Single replacements in a minibinder against an alphaproteobacterial nuclease

The binder covers a surface of the nuclease made of several strands, their adjoining loops and the proline-rich stretch near the N terminus. Valine, isoleucine, leucine and proline make much of this surface nonpolar, and lysine and arginine lie along its margins. The binder is a helical protein of 70 residues. All structures and binding outcomes described here are computed, and none comes from a measurement.

Target sequence: MARPSSPPAPIEVSGCHAIDGDTLRCGRVRIRLLGIDAAEQPGHCRHGRQCAPGDPRAQRAALQRFSSTKLTVTPIKTDRWGRLVAVVRTTSGENLSCLMLRAGASYVARWDDRDTILRSCRSAVREANHL

Starting binder sequence: QKFSKRPLTSKRAILTLYFFMNLYLSSQPNISKKTADKLMKKAKKEKKKYRKMTFDEGFEYFKKIVKKAQ

Co-folded model of the target and the binder:
């Protein structure tokens, strides 16, 4: 049986701007970090759902700092809000979802396509679950 | 999703390719916004052709078109 296909080759981008702790804008595309949910102000999250805990301004600032260099983007899918859900890495290879988990973002298993974040960010996910 | 192994038959798969194309265009220093819009319009007119390709094939095909436009 053939091996599962490789993910598409990533592309390099620069000049991305953090919208919040889990979403970047790069050019005209919004990119949603795979498998995590950043903190939100009470009343600013989806109806019928608890806002993810933590400090939303600190998390956005952290994402902006992690995104100050060139990034590589591997697409996963488009969500229904017009965002590209992706794995995003720094040029040194660090997964931004891992970094944001360590910065206090929540892990969301049901959003983690094929356990990609769980496998790539094992220690960060474990630490996030103990918060 | 396994869109890289399968033809781009679903709406979500083709939309993902379009978003990735737009991201690629924004990373190209010699492509104006007007040229990027023209290239995306052309790609959308060829939707049936792209739907017969895998994600990787479609993206590589698009990059060749972008190179010729420069």
């Amino acid at each position: 049986m053939a091996r599962p296909s490789s993910p598409p080759a990533p592309i390099e981008v620069s000049g991305c701007h953090a919208i919040d702790g889990d979403t970047l804008r790069c050019g005209r595309v919004r990119i949603r970090l795979l498998g995590i949910d950043a903190a939100e102000q009470p009343g600013h999250c989806r109806h019928g759902r608890q806002c993810a805990p933590g400090d939303p301004r600190a998390q956005r600032a952290a994402l902006q700092r992690f995104s100050s260099t060139k990034l590589t983007v591997t697409p996963i899918k488009t969500d229904r809000w017009g965002r590209l859900v992706a794995v995003v890495r720094t040029t040194s290879g660090e997964n931004l979802s891992c970094l944001m988990l360590r910065a206090g973002a929540s892990y969301v298993a049901r959003w983690d396509d094929r356990d990609t974040i769980l496998r790539s960010c094992r220690s960060a996910v474990r630490e996030a679950n103990h918060l | 999703q396994k869109f890289s192994k399968r033809p781009l038959t679903s709406k979500r798969a083709i939309l993902t390719l379009y978003f990735f194309m737009n991201l690629y265009l924004s990373s190209q220093p010699n492509i104006s916004k007007k040229t990027a819009d023209k290239l995306m319009k052309k790609a959308k007119k060829e939707k049936k052709k792209y739907r017969k390709m895998t994600f990787d094939e479609g993206f590589e095909y698009f990059k060749k078109i972008v190179k010729k436009a420069q």

In the starting model, the binder's first helix lies across the target's strands, presenting T16, F19, F20 and L23. The binder's N-terminal loop and third helix meet the target around P8, and its second helix approaches target R28. Each mutant carries one replacement in the binder and is compared with the running best, which is initially the starting design.

Mutant 1. L15S ranks far worse than the starting design. Binder L15, in the first helix, only grazes target T78, and with serine in its place the complex has no reliably predicted arrangement. So slight a contact does not explain so large a loss. Leucine favors a helix more than serine does and offers more nonpolar surface, so it may be supporting the binder's own structure.

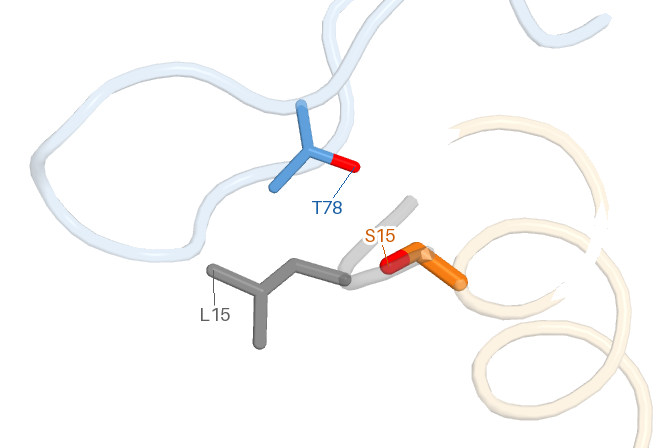
Close-up of L15S near target T78, with the old side chain in gray, the new one in orange and target residues in blue. The close-ups each come from a single predicted structure, whose polar contacts are dashed; only those that persist from model to model count as bonds in the text.

Mutant 2. L15N is predicted to weaken binding greatly. Asparagine is closer to leucine in size, yet the marginal contact with target T78 again gives way to a complex that cannot be modelled with confidence. Both serine and asparagine are polar and relatively poor helix formers, which suggests that leucine's value lies in its nonpolar character or its support of the helix. L15 is retained.

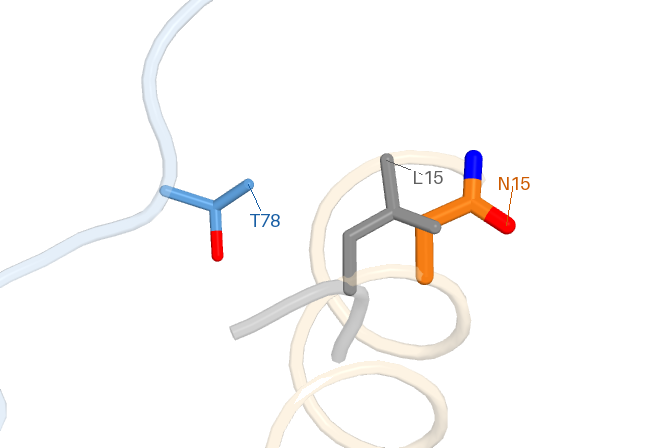
Close-up of L15N with target T78.

Mutant 3. D37S scores about level with the starting design. Binder D37, in the second helix, forms a salt bridge with target R28, whereas the short, neutral serine makes no persistent contact with the target. The charge pair appears to contribute little, perhaps because it sits at the edge of the interface, where water competes for both partners. The replacement is not carried forward.

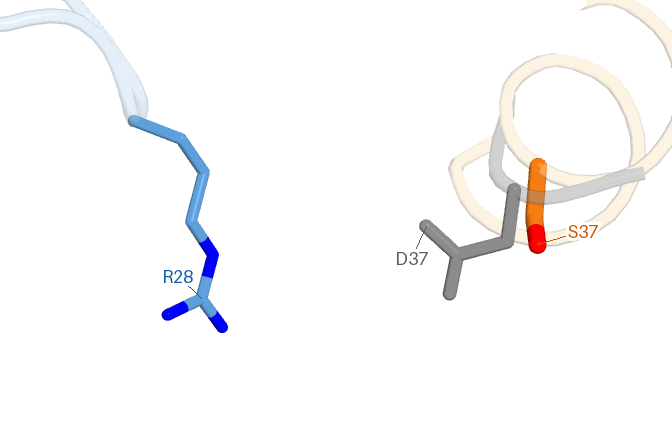
Close-up of D37S with target R28.

Mutant 4. With F55L, predicted affinity falls sharply. Binder F55, in the third helix, rests against target P8 and P75, and the leucine mutant yields no dependable binding geometry. Proline rings pack well against aromatic faces. Leucine is also hydrophobic but is smaller and lacks a flat face, so nonpolar character alone seems insufficient here.

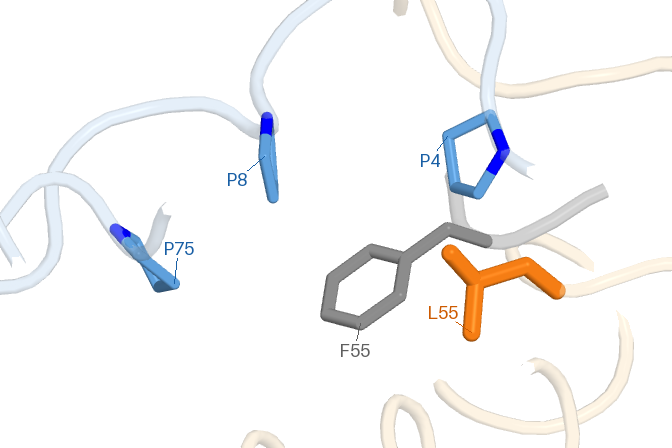
Close-up of F55L with target P4, P8 and P75.

Mutant 5. R12L scores far below the starting design. Binder R12, in the first helix, lies near target K77, a pairing of positive charges that would ordinarily be unfavorable. Leucine removes that pairing, but the binder then has no well-defined placement on the target. The starting contacts do not explain this, although arginine's reach and capacity for hydrogen bonding may outweigh any repulsion. The starting design remains the running best.

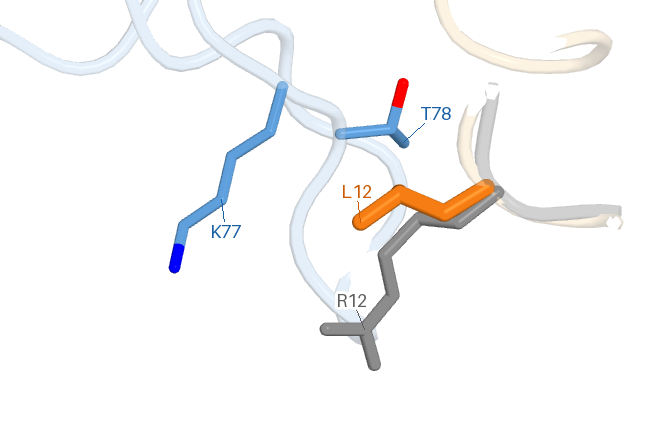
Close-up of R12L with target K77 and T78, the mutant laid onto the earlier design's pose.

Mutant 6. F20P ranks much worse. Binder F20, in the first helix, nestles against target I11, V73 and P75, of which proline reaches only I11. The binder shifts, separating its F3 from target I76 and its R12 and T16 from target K77. Binder L15 now meets K77, and binder R12 forms a salt bridge with target D113 while approaching the like-charged R114. Proline both removes a large nonpolar side chain and interrupts helical hydrogen bonding, and either effect could account for the loss.

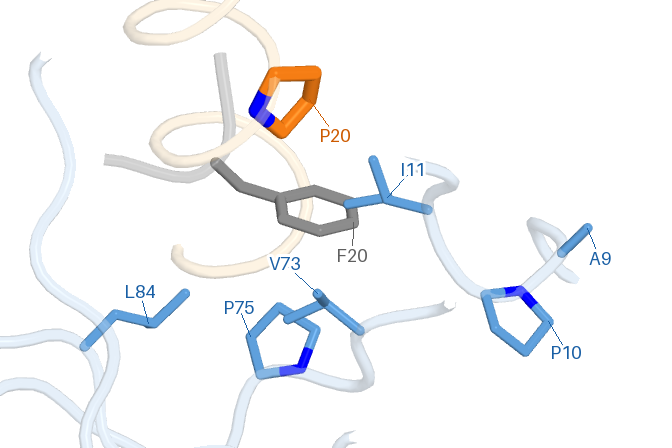
Close-up of F20P with target A9, P10, I11, V73, P75 and L84.

Mutant 7. L23Y causes a large drop in predicted affinity. Binder L23, one helical turn beyond F20, fits into a hydrophobic patch formed by target I11, V13, V29, I31 and V73. With tyrosine the binder adopts a different pose, in which the new side chain touches target V13 and hydrogen bonds to the backbone of target S14. The patch is probably too confined for a rigid ring with a polar tip, and the hydrogen bond does not appear to compensate for the lost packing.

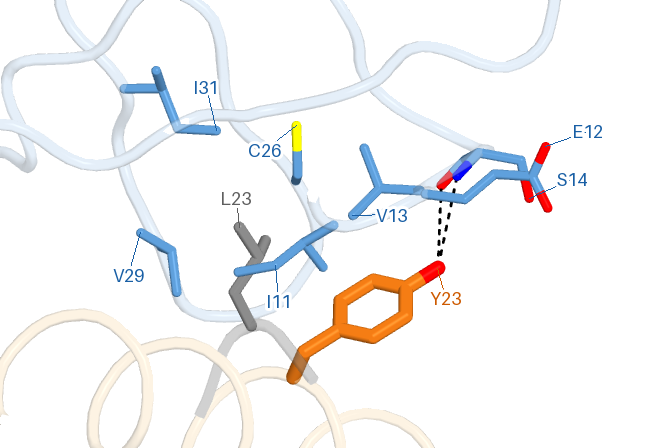
Close-up of L23Y with target I11, E12, V13, S14, C26, V29 and I31.

Mutant 8. K5S ranks better than the starting design. Binder position 5 lies in the N-terminal loop, and both lysine and serine make only glancing contact with the target's S5. Elsewhere, a hydrogen bond from the backbone of binder T16 to target T78 is lost, so the contacts offer no explanation for the gain. Removing a positive charge near target R3 might help, as might a change in the loop's preferred shape. The K5S mutant becomes the running best.

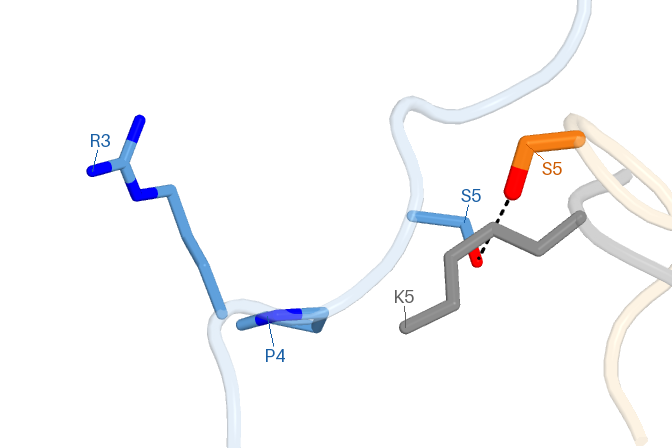
Close-up of K5S with target R3, P4 and S5.

Mutant 9. R12H scores far below the running best. Where arginine in the first helix lay near target K77, histidine contacts target P8 and P75 in a shifted complex. Binder N22 now packs against and hydrogen bonds to target R28, and binder S26 bonds to that residue's backbone. Meanwhile, binder T16 loses its contact with target K77 and its hydrogen bond to the T78 backbone, and binder F20 leaves target V73. As with leucine, a shorter and largely uncharged side chain fails to preserve the original placement, suggesting that arginine helps to set it.

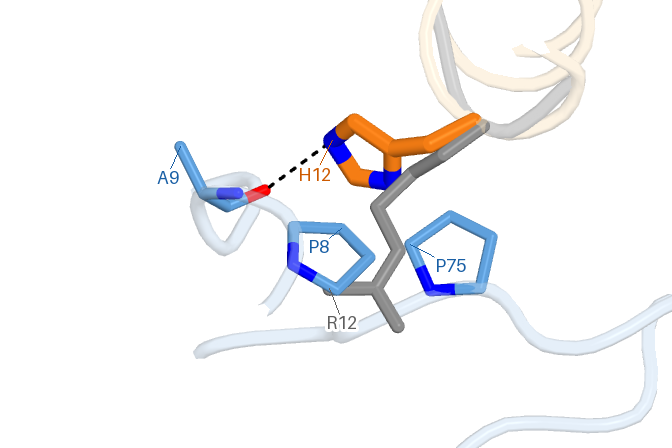
Close-up of R12H with target P8, A9 and P75, the old binder laid onto the new pose.

Mutant 10. F3V is predicted to weaken binding. In the running best, F3 of the binder's N-terminal loop lies against target I76. Valine contacts target P8 instead, and binder S5 settles closer to the target's S5. The short, branched side chain seems unable to reach I76, and the new contacts apparently do not make up the difference. F3 is retained.

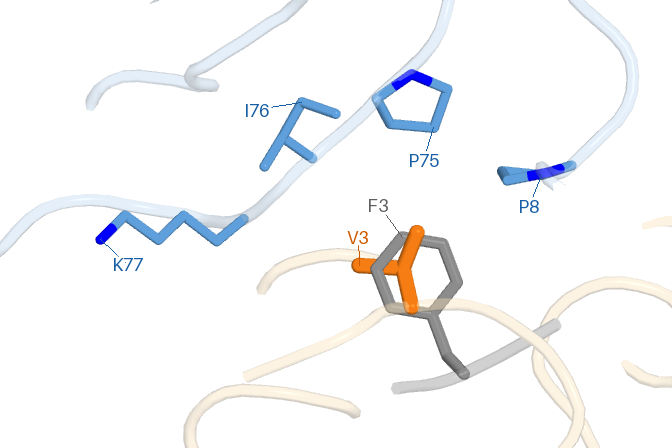
Close-up of F3V with target P8, P75, I76 and K77.

Mutant 11. With F19M, predicted affinity rises. Binder F19, in the first helix, contacts target T78, G82 and L84 in the running best. Methionine keeps the contact with L84 and lies along target R83, giving up T78 and G82. A slimmer, flexible side chain may fit this part of the surface more easily than a rigid ring. F19M joins K5S in the running best.

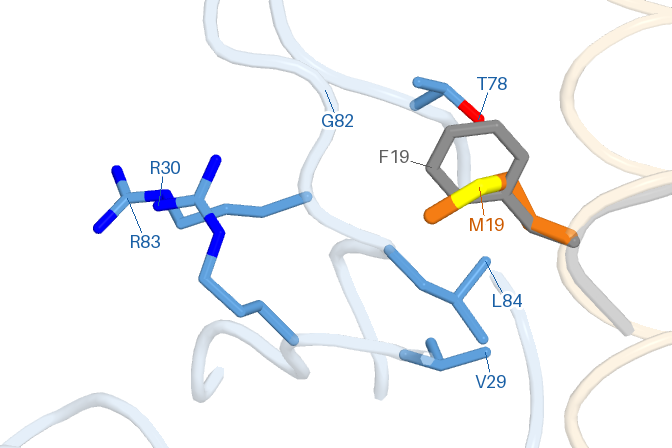
Close-up of F19M with target V29, R30, T78, G82, R83 and L84.

Mutant 12. F55E ranks far worse than the running best. Glutamate puts a negative charge where the third helix presented an aromatic ring to target P8 and P75, and no convincing complex is predicted. Prolines offer no partner for that charge. Because the nonpolar leucine also fares badly, the common cause is more likely the loss of the ring, which may also help to hold the binder's helices together.

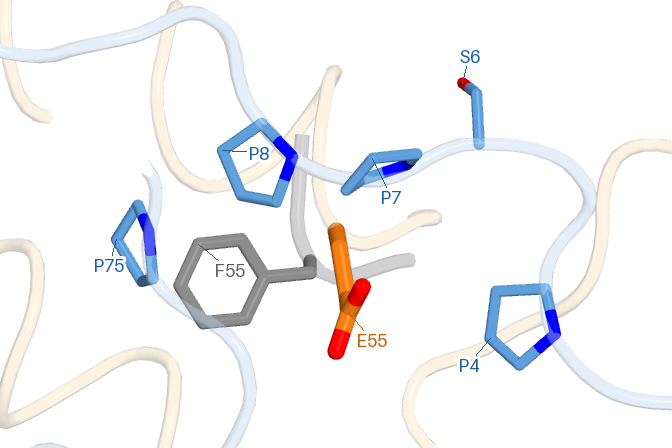
Close-up of F55E with target P4, S6, P7, P8 and P75.

Mutant 13. K2R leaves predicted affinity essentially unchanged. Binder K2, in the N-terminal loop, just brushes the target's S5 in the running best, and arginine finds no lasting partner. Binder R12 gains a hydrogen bond to the backbone of target D79 without evident benefit. Exchanging one long, positive side chain for another seems to matter little at this peripheral position, and K2 stays.

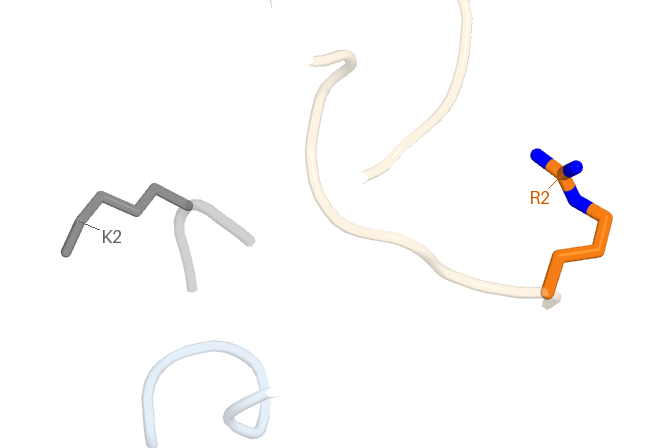
Close-up of K2R, with the old binder laid onto the new pose and no target residue near enough to be drawn.

Mutant 14. S27Q is predicted to strengthen binding. Binder S27, a turn beyond L23 in the first helix, touches target V13. Glutamine preserves that contact and adds a hydrogen bond to the backbone of target S14, although binder Y24 loses its contact with target I11. The longer side chain can lay its methylene groups against the valine while its amide reaches the strand's end, which plausibly explains the gain. S27Q is carried forward with K5S and F19M.

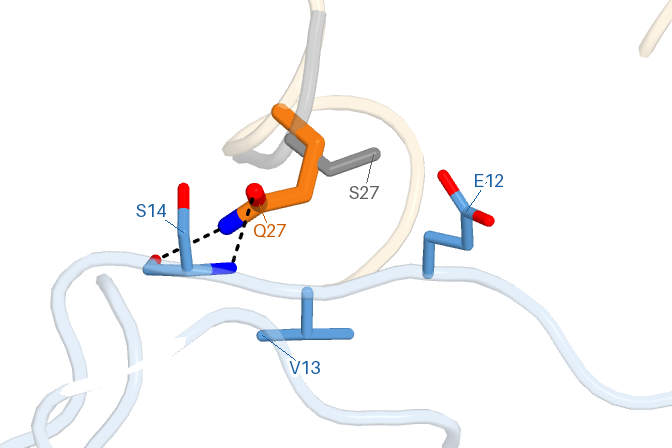
Close-up of S27Q with target E12, V13 and S14.

Mutant 15. F3L ranks about the same as the running best. At this stage binder F3 contacts target P8 and I76, and its backbone hydrogen bonds to target S6. Leucine loses the hydrogen bond but maintains both nonpolar contacts and adds target P75. Taken with the valine result, this suggests that the loop position needs enough reach to meet I76 but does not need a ring. The running best keeps F3.

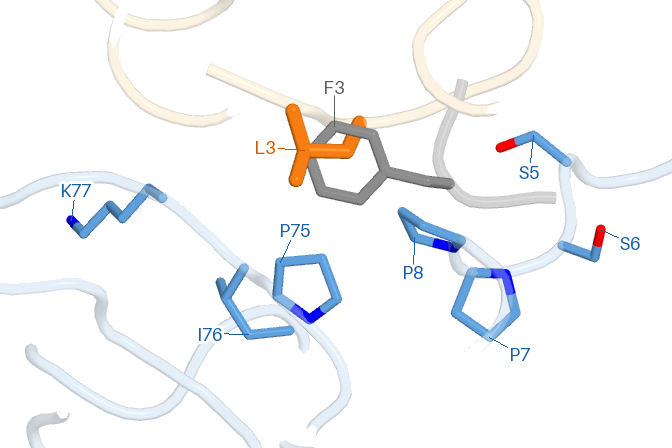
Close-up of F3L with target S5, S6, P7, P8, P75, I76 and K77.

Mutant 16. M19T makes no appreciable difference to predicted binding. Methionine in the first helix lies against target R83 and L84, while threonine retains L84 and trades the R83 contact for a hydrogen bond to target T78. The position thus accepts either flexible nonpolar packing or a small polar side chain. Both are less bulky than the original phenylalanine, consistent with limited room here. M19 remains in place.

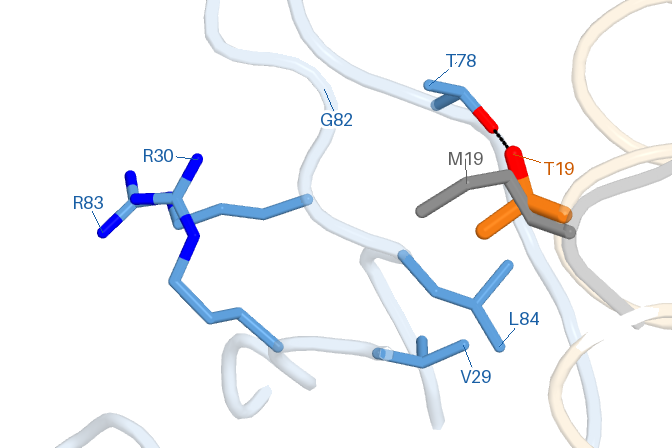
Close-up of M19T with target V29, R30, T78, G82, R83 and L84.

Mutant 17. K33D scores on a par with the running best. Binder K33, in the second helix, scarcely meets target R28, whereas aspartate packs against it and forms a salt bridge. Binder Q27 also gains a further hydrogen bond to target S14. Despite the complementary charge, the replacement brings no clear advantage and is not kept. As D37S also suggests, pairing with R28 appears to count for little.

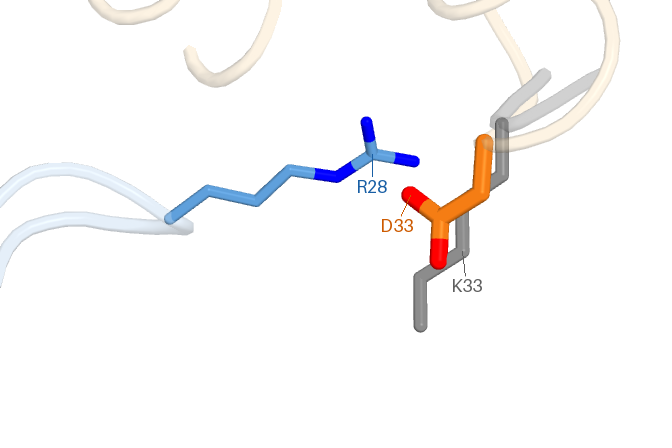
Close-up of K33D with target R28.

The best design overall combines K5S, F19M and S27Q. It ranks far better than the starting design, and its interface is predicted with confidence.

Final binder sequence: QKFSSRPLTSKRAILTLYMFMNLYLSQQPNISKKTADKLMKKAKKEKKKYRKMTFDEGFEYFKKIVKKAQ

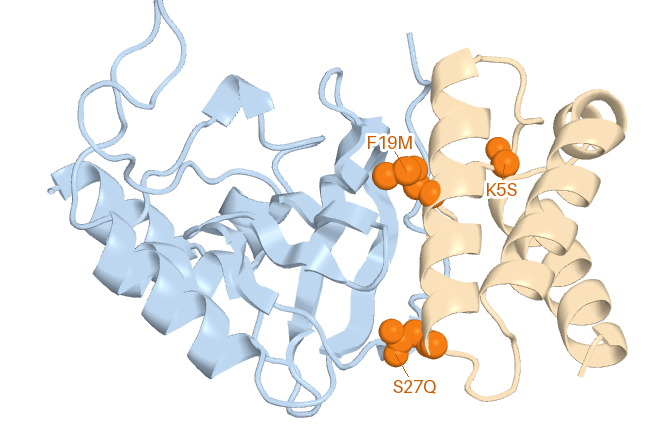
The whole final complex, with the target in pale blue, the binder in pale orange and the side chains that differ from the start as orange spheres.

The predictions favor a binder built around closely fitted nonpolar contacts. Binder L23 fills the patch at target I11, V13, V29, I31 and V73, binder F20 covers target I11, V73 and P75, and the ring of binder F55 meets target P8 and P75. Binder position 3 is best served by a nonpolar side chain long enough to reach target I76, such as phenylalanine or leucine. Binder T16 hydrogen bonds to target T78 and binder F59 contacts target I11, although neither was varied.

Around this core, the models favor methionine or threonine at binder position 19 beside target L84, glutamine at 27 to reach the target S14 backbone, and serine over lysine at 5. They also favor keeping binder L15, despite its slight contact, and binder R12, which hydrogen bonds to the target T78 backbone in the final model. Salt bridges to target R28 appear optional. The predictions argue against proline at binder position 20, tyrosine at 23, loss of the ring at 55, small polar residues at 15, a side chain as short as valine at 3, and replacing R12 merely because it lies near a like charge.